# Editing a nanobody against a peptidyl-prolyl isomerase

Our target is a peptidyl-prolyl cis-trans isomerase from Pseudomonadota.

Target sequence: MKCSFFGLALVLAATSSFAAAPAKETLPSGVVIETIKAGTGASPKATDTVVVNYRGTLADGTEFDSSYKRGQPATFPLNRVVPCWTQGIQHVNVGGKAKLTCPAATAYGERGIPGVIPSNATLTFEVQVLSLQ

Starting nanobody: QVQLVESGGGMVQPGGSLRLSCAASGFSVSDYYMHWVRRAPGKGPEWVSTINPFNGRTSYADSVEGRFTISRDNAKNTLYLQMNSLKPEDTALYYCAKLDLLLPGDEPLYWGQGTQVTVSS

Predicted complex (target, then binder):
Amino acid sequence: MKCSFFGLALVLAATSSFAAAPAKETLPSGVVIETIKAGTGASPKATDTVVVNYRGTLADGTEFDSSYKRGQPATFPLNRVVPCWTQGIQHVNVGGKAKLTCPAATAYGERGIPGVIPSNATLTFEVQVLSLQ
Amino acid sequence: QVQLVESGGGMVQPGGSLRLSCAASGFSVSDYYMHWVRRAPGKGPEWVSTINPFNGRTSYADSVEGRFTISRDNAKNTLYLQMNSLKPEDTALYYCAKLDLLLPGDEPLYWGQGTQVTVSS
Repeated sequence: MKCSFFGLALVLAATSSFAAAPAKETLPSGVVIETIKAGTGASPKATDTVVVNYRGTLADGTEFDSSYKRGQPATFPLNRVVPCWTQGIQHVNVGGKAKLTCPAATAYGERGIPGVIPSNATLTFEVQVLSLQ
Repeated sequence: QVQLVESGGGMVQPGGSLRLSCAASGFSVSDYYMHWVRRAPGKGPEWVSTINPFNGRTSYADSVEGRFTISRDNAKNTLYLQMNSLKPEDTALYYCAKLDLLLPGDEPLYWGQGTQVTVSS
């Protein structure tokens, strides 16, 4: 009796090879990264400083923060920002753009920020990574 | 470097008024959420008021709404708190603060030395 040689049938399950960047990815923390535009550059590391354009919105669509409002890109050390950004932006290659959904625990939690961020707010960011410093 | 210098505090009788000022340097007050925060004797920080840089909307703690008004003068890079109908409960050290969103979130990064407001007979 001959051994099965057709592992190629198992390759069909693997032929759904992932595109260069998944359209949507959920991290263990609950952070969701939805790639809008795949970048061609390096993947940021937690120890990098990133230069970004971004817009932040509350669940009701209210914009609470934006680099566009200030008329220039913003620069952040990734290891000194809210956990959502530290975790999520490492999945956005330079030149790329993504939507991050931040559970409150990865942002401002139960406390929020009075006058700015409600208690237990889920935040949405659109982030474009322009460069690393 | 960011600096915030509060002034305008003092002693006042109940029902009186004061106007606090916060001179800012190293950044433009029109670009950031700006807060007034106070610390009464023996208490932790209490949020008083915020001005939104994107739409200019103001918000207030319940204890001061209707009596206090936050405002800014962008040309002078200065934040104000007009305090009317003052009560003994308003006695506190008052700080202005610049909010740095995205930084780990329970601390305004920059505030000044504060200005003392004392409301008493």

Every structure and every change in binding described here is a computed prediction, not a measurement.

## CDR3 and the aromatic pocket

We begin with Y32D, L101N and G105L, numbering each chain sequentially. The binder's Tyr32 rests against target Arg70, Leu101 touches target Phe64, Asp65, Tyr108 and Val116, and Gly105 has no steady partner.

The predicted effect is negative. Leu105 reaches target Val82, but Asp32 and Asn101 hold nothing steadily, and the nanobody shifts. Putting polar groups where hydrophobic surfaces made contact may be the cost, though we cannot separate the edits.

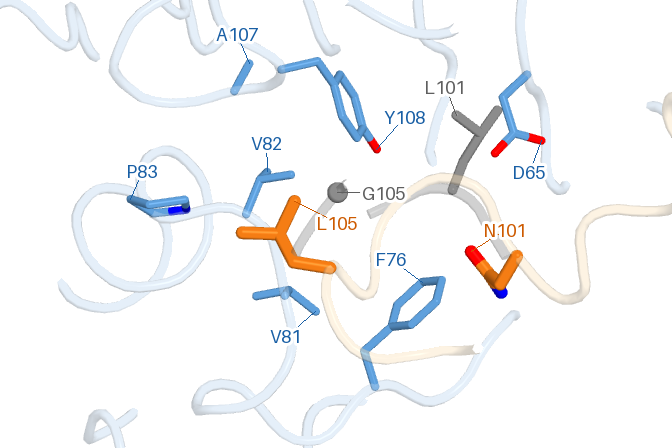
L101N and G105L near target Asp65, Val82 and Tyr108, with old side chains gray, new ones orange and target residues blue. Throughout, dashed lines are the polar contacts of just the one model drawn; the description keeps to bonds found in a majority of the models.

Back on the starting design, take H35I, L101A and L102R. His35 grazes the target loop around Val116, Leu101 lies against target Phe64, and Leu102 sits in a pocket of target Tyr54, Phe76, Trp85 and Phe125.

Predicted affinity decreases. The binder moves again: Ala101 has only a backbone hydrogen bond to target Tyr54, and Arg102 touches only Phe76. This aromatic pocket probably suits a charged side chain poorly.

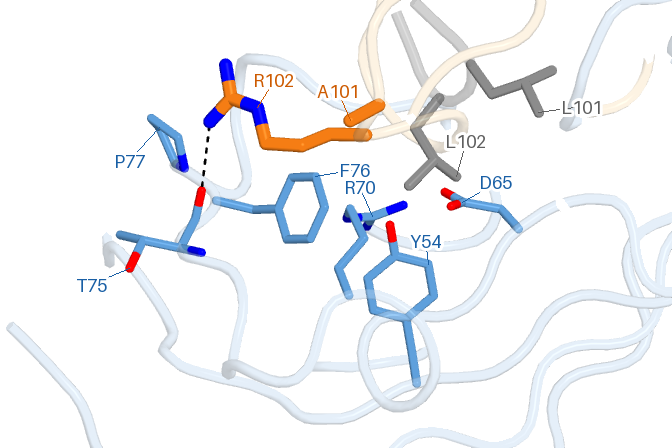
L102R and L101A near target Tyr54 and Phe76, with the old binder laid onto the new pose.

Now E107R reverses the charge of a CDR3 residue with no lasting target contact. It is predicted to be harmless, but brings no gain and is not kept. The arginine finds no partner either, which likely explains why.

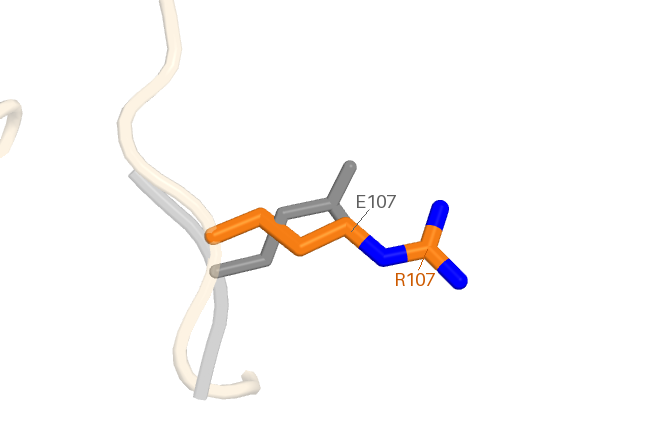
E107R, with no target residue close enough to draw.

What about L99F? In CDR3, Leu99 leans on target Ile113 and Val116. Here we get a predicted loss. Phe99 retains only Ile113, and the binder's Leu101 parts from target Tyr108, suggesting that the ring is too bulky.

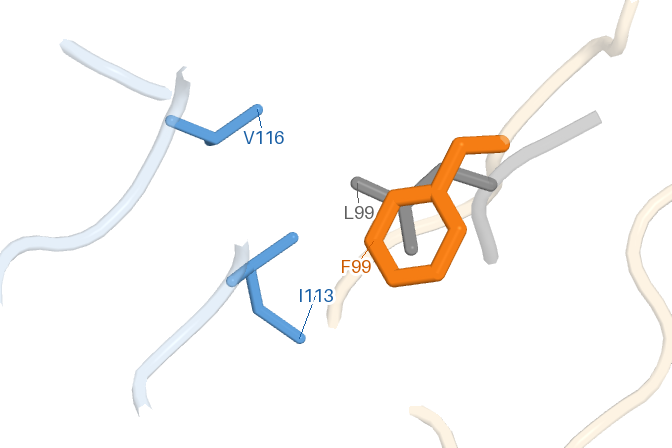
L99F beside target Ile113 and Val116.

## CDR1 and the helix at Arg70

Over in CDR1, D31L replaces an aspartate lying against target Arg70. Predicted affinity increases, and this variant becomes the current lead. Leucine touches the same arginine, so the contacts alone do not explain the gain. Perhaps it suits the hydrocarbon stem of that side chain better.

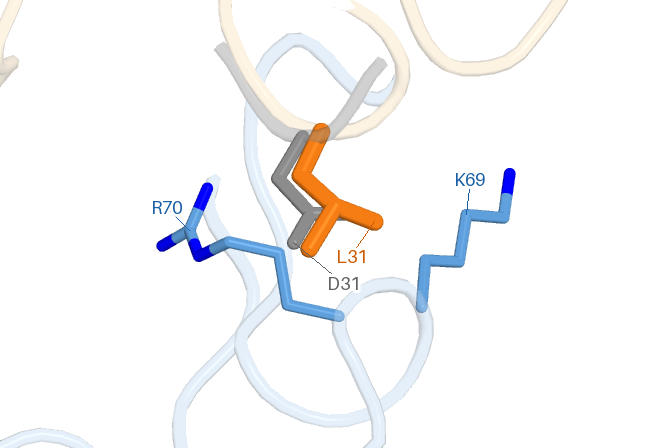
D31L beside target Lys69 and Arg70.

## The pocket and its rim

Next we combine T50R, L102I and L103F. Thr50, in CDR2, meets target Gly115, Leu102 fills the pocket, and Leu103 skims its rim at target Phe76, Arg80 and Val81.

The predicted loss is large. Arg50 hydrogen-bonds to the backbone of target Pro114, Ile102 stays in the pocket and Phe103 settles on the rim. But the binder's Tyr33, Trp47 and Leu99 lose packing against target Phe64, Gly115 and Ile113, respectively. The long arginine may crowd that region, although it is never tested alone.

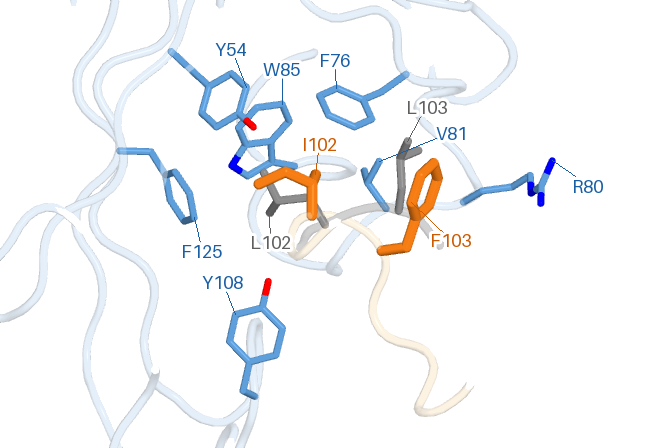
L102I and L103F among target Tyr54, Phe76, Arg80 and Trp85.

L103G removes that lightly engaged rim side chain from the current lead. This is predicted to be harmful. Gly103 still brushes target Phe76 and Arg80, so little contact disappears; glycine's flexibility may instead loosen the loop.

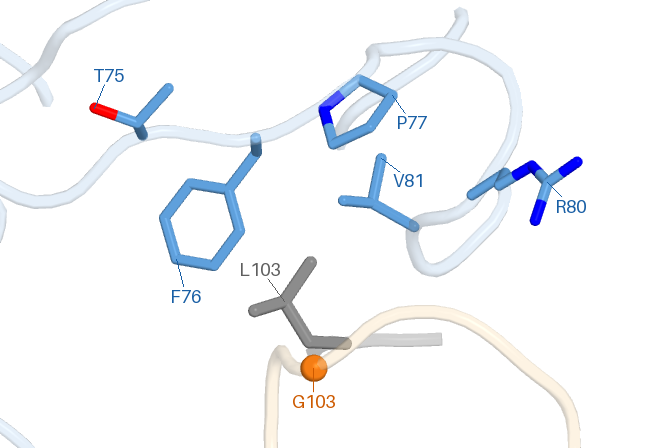
L103G near target Phe76, Arg80 and Val81.

Consider L101I, L102F and P104Q together. Leu101 covers target Phe64, Asp65 and Val116, Leu102 occupies the pocket, and Pro104 sits against target Arg80.

Predicted affinity falls. Phe102 reaches the pocket walls, and Gln104 makes a backbone hydrogen bond with Arg80. However, Ile101 trades Asp65 and Val116 for target Ile113 and Ile117, while the binder's Tyr33 and Leu99 lose some packing. A larger residue in the pocket may be displacing its neighbours.

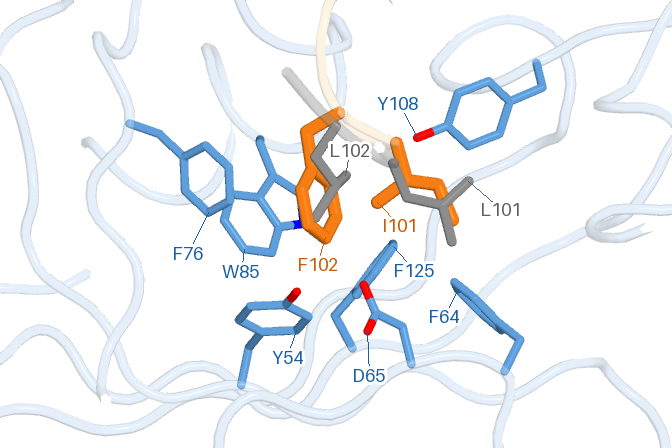
L102F and L101I among target Tyr54, Phe64, Trp85 and Tyr108.

The next variant carries L102I, L103S and P104V, changing the pocket leucine, the leucine skimming the rim and the proline against target Arg80.

The predicted effect is positive, and all three edits join the current lead. Ile102 keeps the aromatic contacts, adds target Val81 and hydrogen-bonds to the backbone of target Val82. Ser103 remains peripheral. Val104 touches Arg80 and Val81 and forms a backbone hydrogen bond with Arg80. Unlike proline, valine has a backbone NH to donate, a plausible contribution, though the credit belongs to the set.

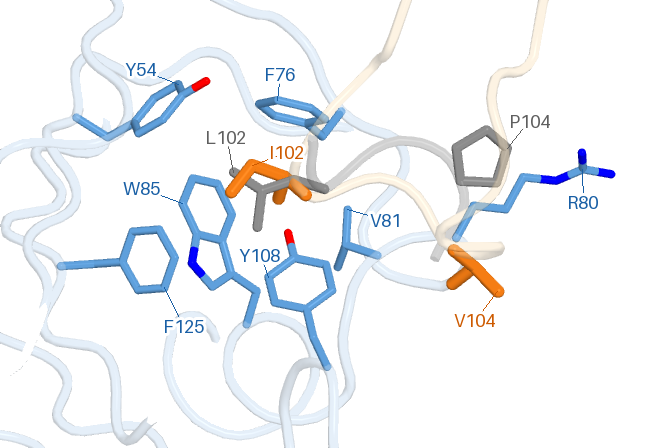
L102I and P104V among target Phe76, Arg80, Val81 and Trp85.

## The surfaces flanking the pocket

From there we try L31F, S59D and L99D. Leu31 contacts target Arg70, Ser59 in CDR2 just reaches target Gly115, and Leu99 rests on target Ile113.

Predicted affinity drops sharply. Phe31 and Asp59 keep much the same contacts, but Asp99 has no steady partner. A carboxylate beside a hydrophobic loop is a likely culprit, although the other edits may contribute.

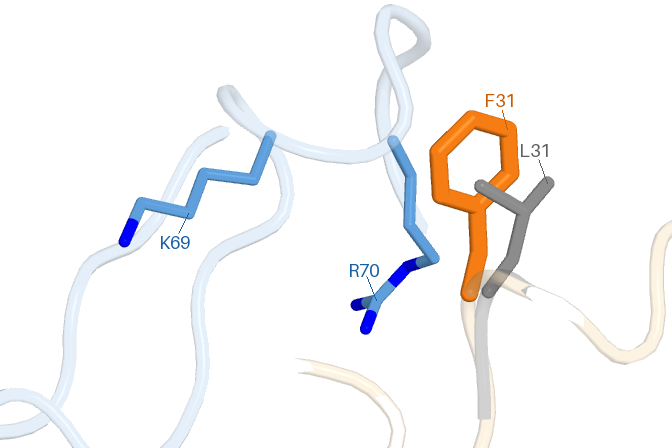
L31F beside target Lys69 and Arg70.

S28L changes a CDR1 serine that makes no stable contact. The predicted effect is neutral, and the current lead stands. Leucine, too, appears to be out of the target's reach.

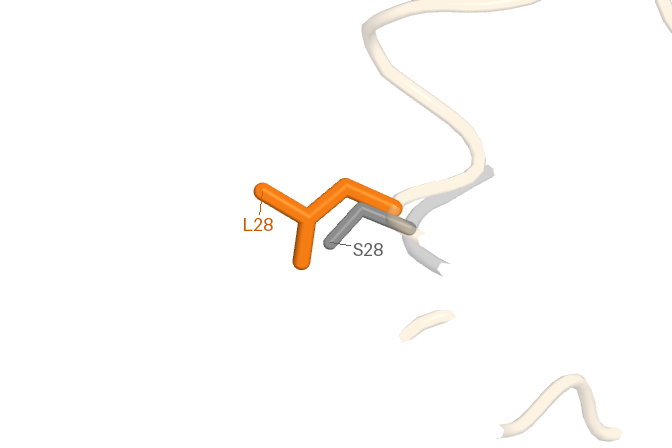
S28L, with no target residue near enough to show.

With S103Y, we put a ring where serine only brushes the rim. Predicted affinity is about the same, so serine stays. Tyr103 lies against target Phe76, Pro77 and Arg80, but the binder's Leu99 loses target Ile113, and these changes may cancel.

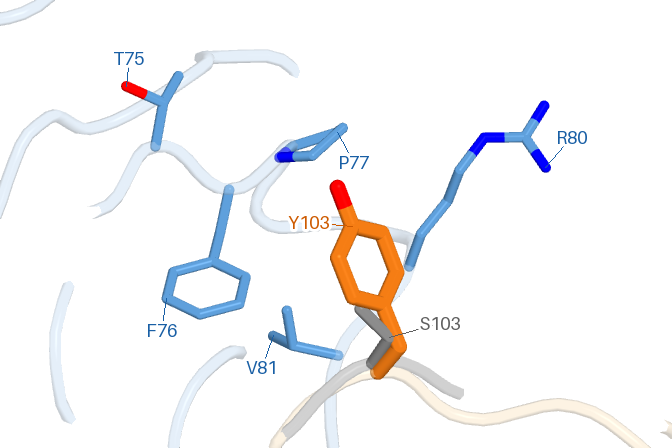
S103Y near target Phe76, Pro77 and Arg80.

Now take L101I alone, at the leucine touching target Phe64, Asp65 and Val116. It is predicted to be harmless, with no advantage to carry forward. Isoleucine keeps those partners, touches target Tyr108 and takes over Ile102's backbone hydrogen bond to it. Either aliphatic shape seems to serve.

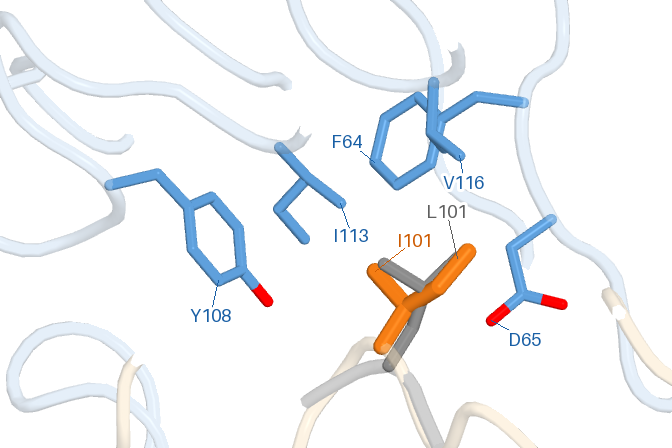
L101I among target Phe64, Asp65, Tyr108 and Val116.

## Around Phe64, Gly115 and Arg80

Y33W, N55D and E107R come as a group. Tyr33, in CDR1, touches target Phe64 and Val116 and hydrogen-bonds to the Phe64 backbone; the binder's Asn55 and Glu107 have no steady partners.

We see no clear predicted change, and the group is set aside. Trp33 reproduces the tyrosine's interactions, while Asp55 and Arg107 stay unengaged. Leu99 regains target Val116, apparently too little to matter.

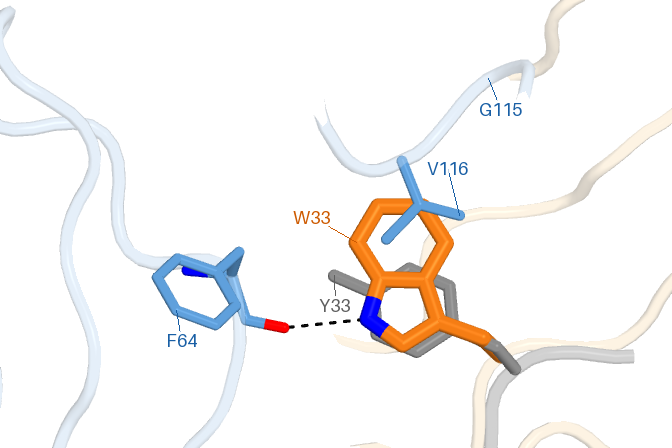
Y33W beside target Phe64, Gly115 and Val116.

Another combination is Y33I, I102L and S103A, affecting the tyrosine on target Phe64, the pocket isoleucine and the rim serine.

Predicted affinity holds roughly level, leaving the current lead in place. Ile33 keeps only target Val116, Leu102 gives up target Val81, and Ala103 hardly engages. Meanwhile the binder's Phe54 gains contacts with target Ser66 and Lys69, and Asn55 reaches target Thr62, so CDR2 may compensate.

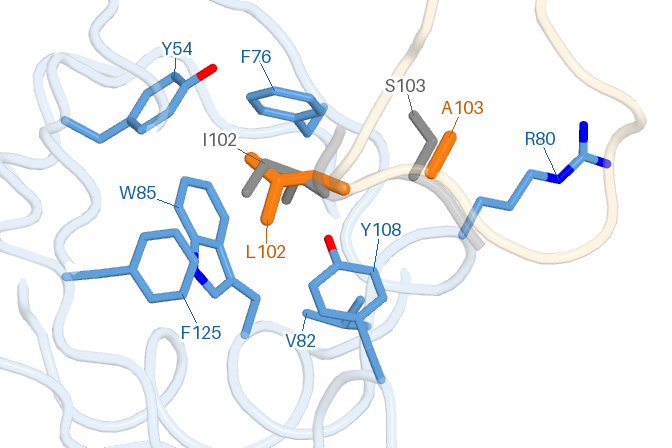
I102L and S103A among target Tyr54, Phe76, Arg80 and Trp85.

S59Y enlarges the serine that grazes target Gly115. The result is a predicted loss. Tyr59 now lies on Gly115, while the framework's Trp47 loses that contact. The ring may be displacing a better partner, despite a new hydrogen bond from the binder's Thr50 to target Pro114.

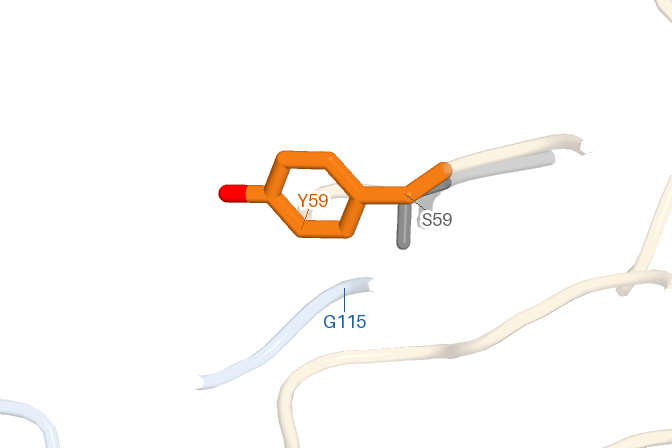
S59Y beside target Gly115.

Now we combine Y33W, E107R and P108A. Tyr33 sits against target Phe64 and Val116, while the binder's Glu107 and Pro108 make no lasting contact.

This variant is predicted to be helpful and becomes the current lead. Trp33 preserves the tyrosine's contacts, and Ala108 stays unengaged. But Arg107 now reaches target Pro77 and Arg80, and the binder's Asp106 forms a salt bridge with Arg80. Leu99 and Leu101 also recover target Val116 and Tyr108, respectively. Since earlier variants with Y33W or E107R were neutral, removing the proline may be what lets CDR3 rearrange, though P108A is never tested alone.

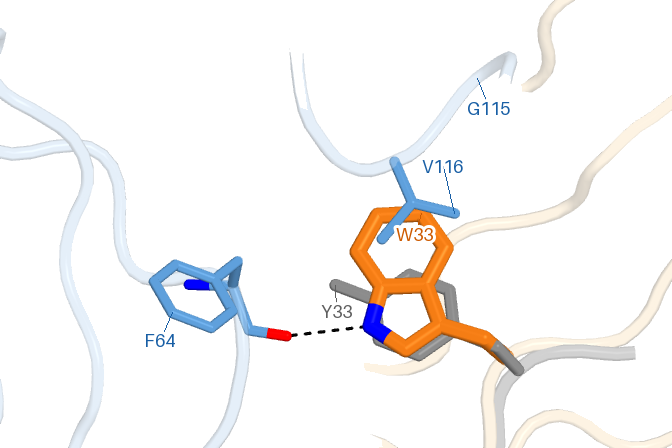
Y33W with target Phe64, Gly115 and Val116.

## The whole interface

The best design overall carries D31L, Y33W, L102I, L103S, P104V, E107R and P108A. It shows a large predicted gain over the start, and its interface is modelled with confidence.

Final sequence: QVQLVESGGGMVQPGGSLRLSCAASGFSVSLYWMHWVRRAPGKGPEWVSTINPFNGRTSYADSVEGRFTISRDNAKNTLYLQMNSLKPEDTALYYCAKLDLISVGDRALYWGQGTQVTVSS

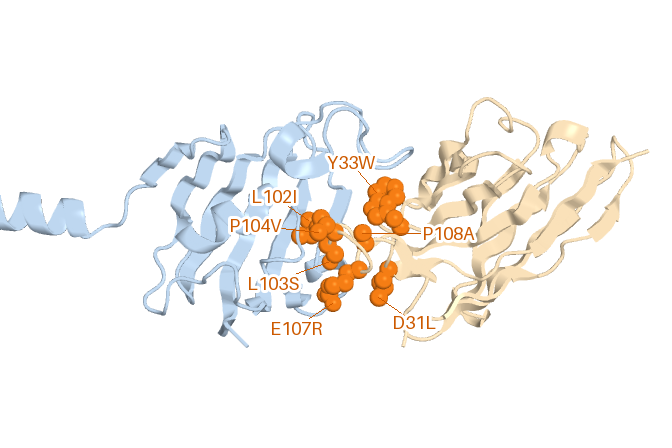
The final complex, with the target pale blue, the binder pale orange and side chains that differ from the start as orange spheres.

So what does this target want? The predictions favor an aliphatic core in CDR3: isoleucine or leucine at 102 in the aromatic pocket, either at 101, and leucine at 99. At the rim, they favor Val104, with its backbone free to bond to target Arg80, and Asp106 and Arg107 in the company of Ala108. Position 103 appears to accept small or large side chains.

Around that core, they favor Leu31 against target Arg70, and room for Trp47 and Thr50 beside target Gly115. An aromatic residue at 33 and the binder's Phe54 cover target Phe64, though the ring at 33 is dispensable in one combination.

They argue against glycine at 103 and added rings at 59 or 99. Less directly, because those edits come in groups, they also disfavor arginine at 50, phenylalanine at 102, and polar or charged side chains at 99, 101 and 102.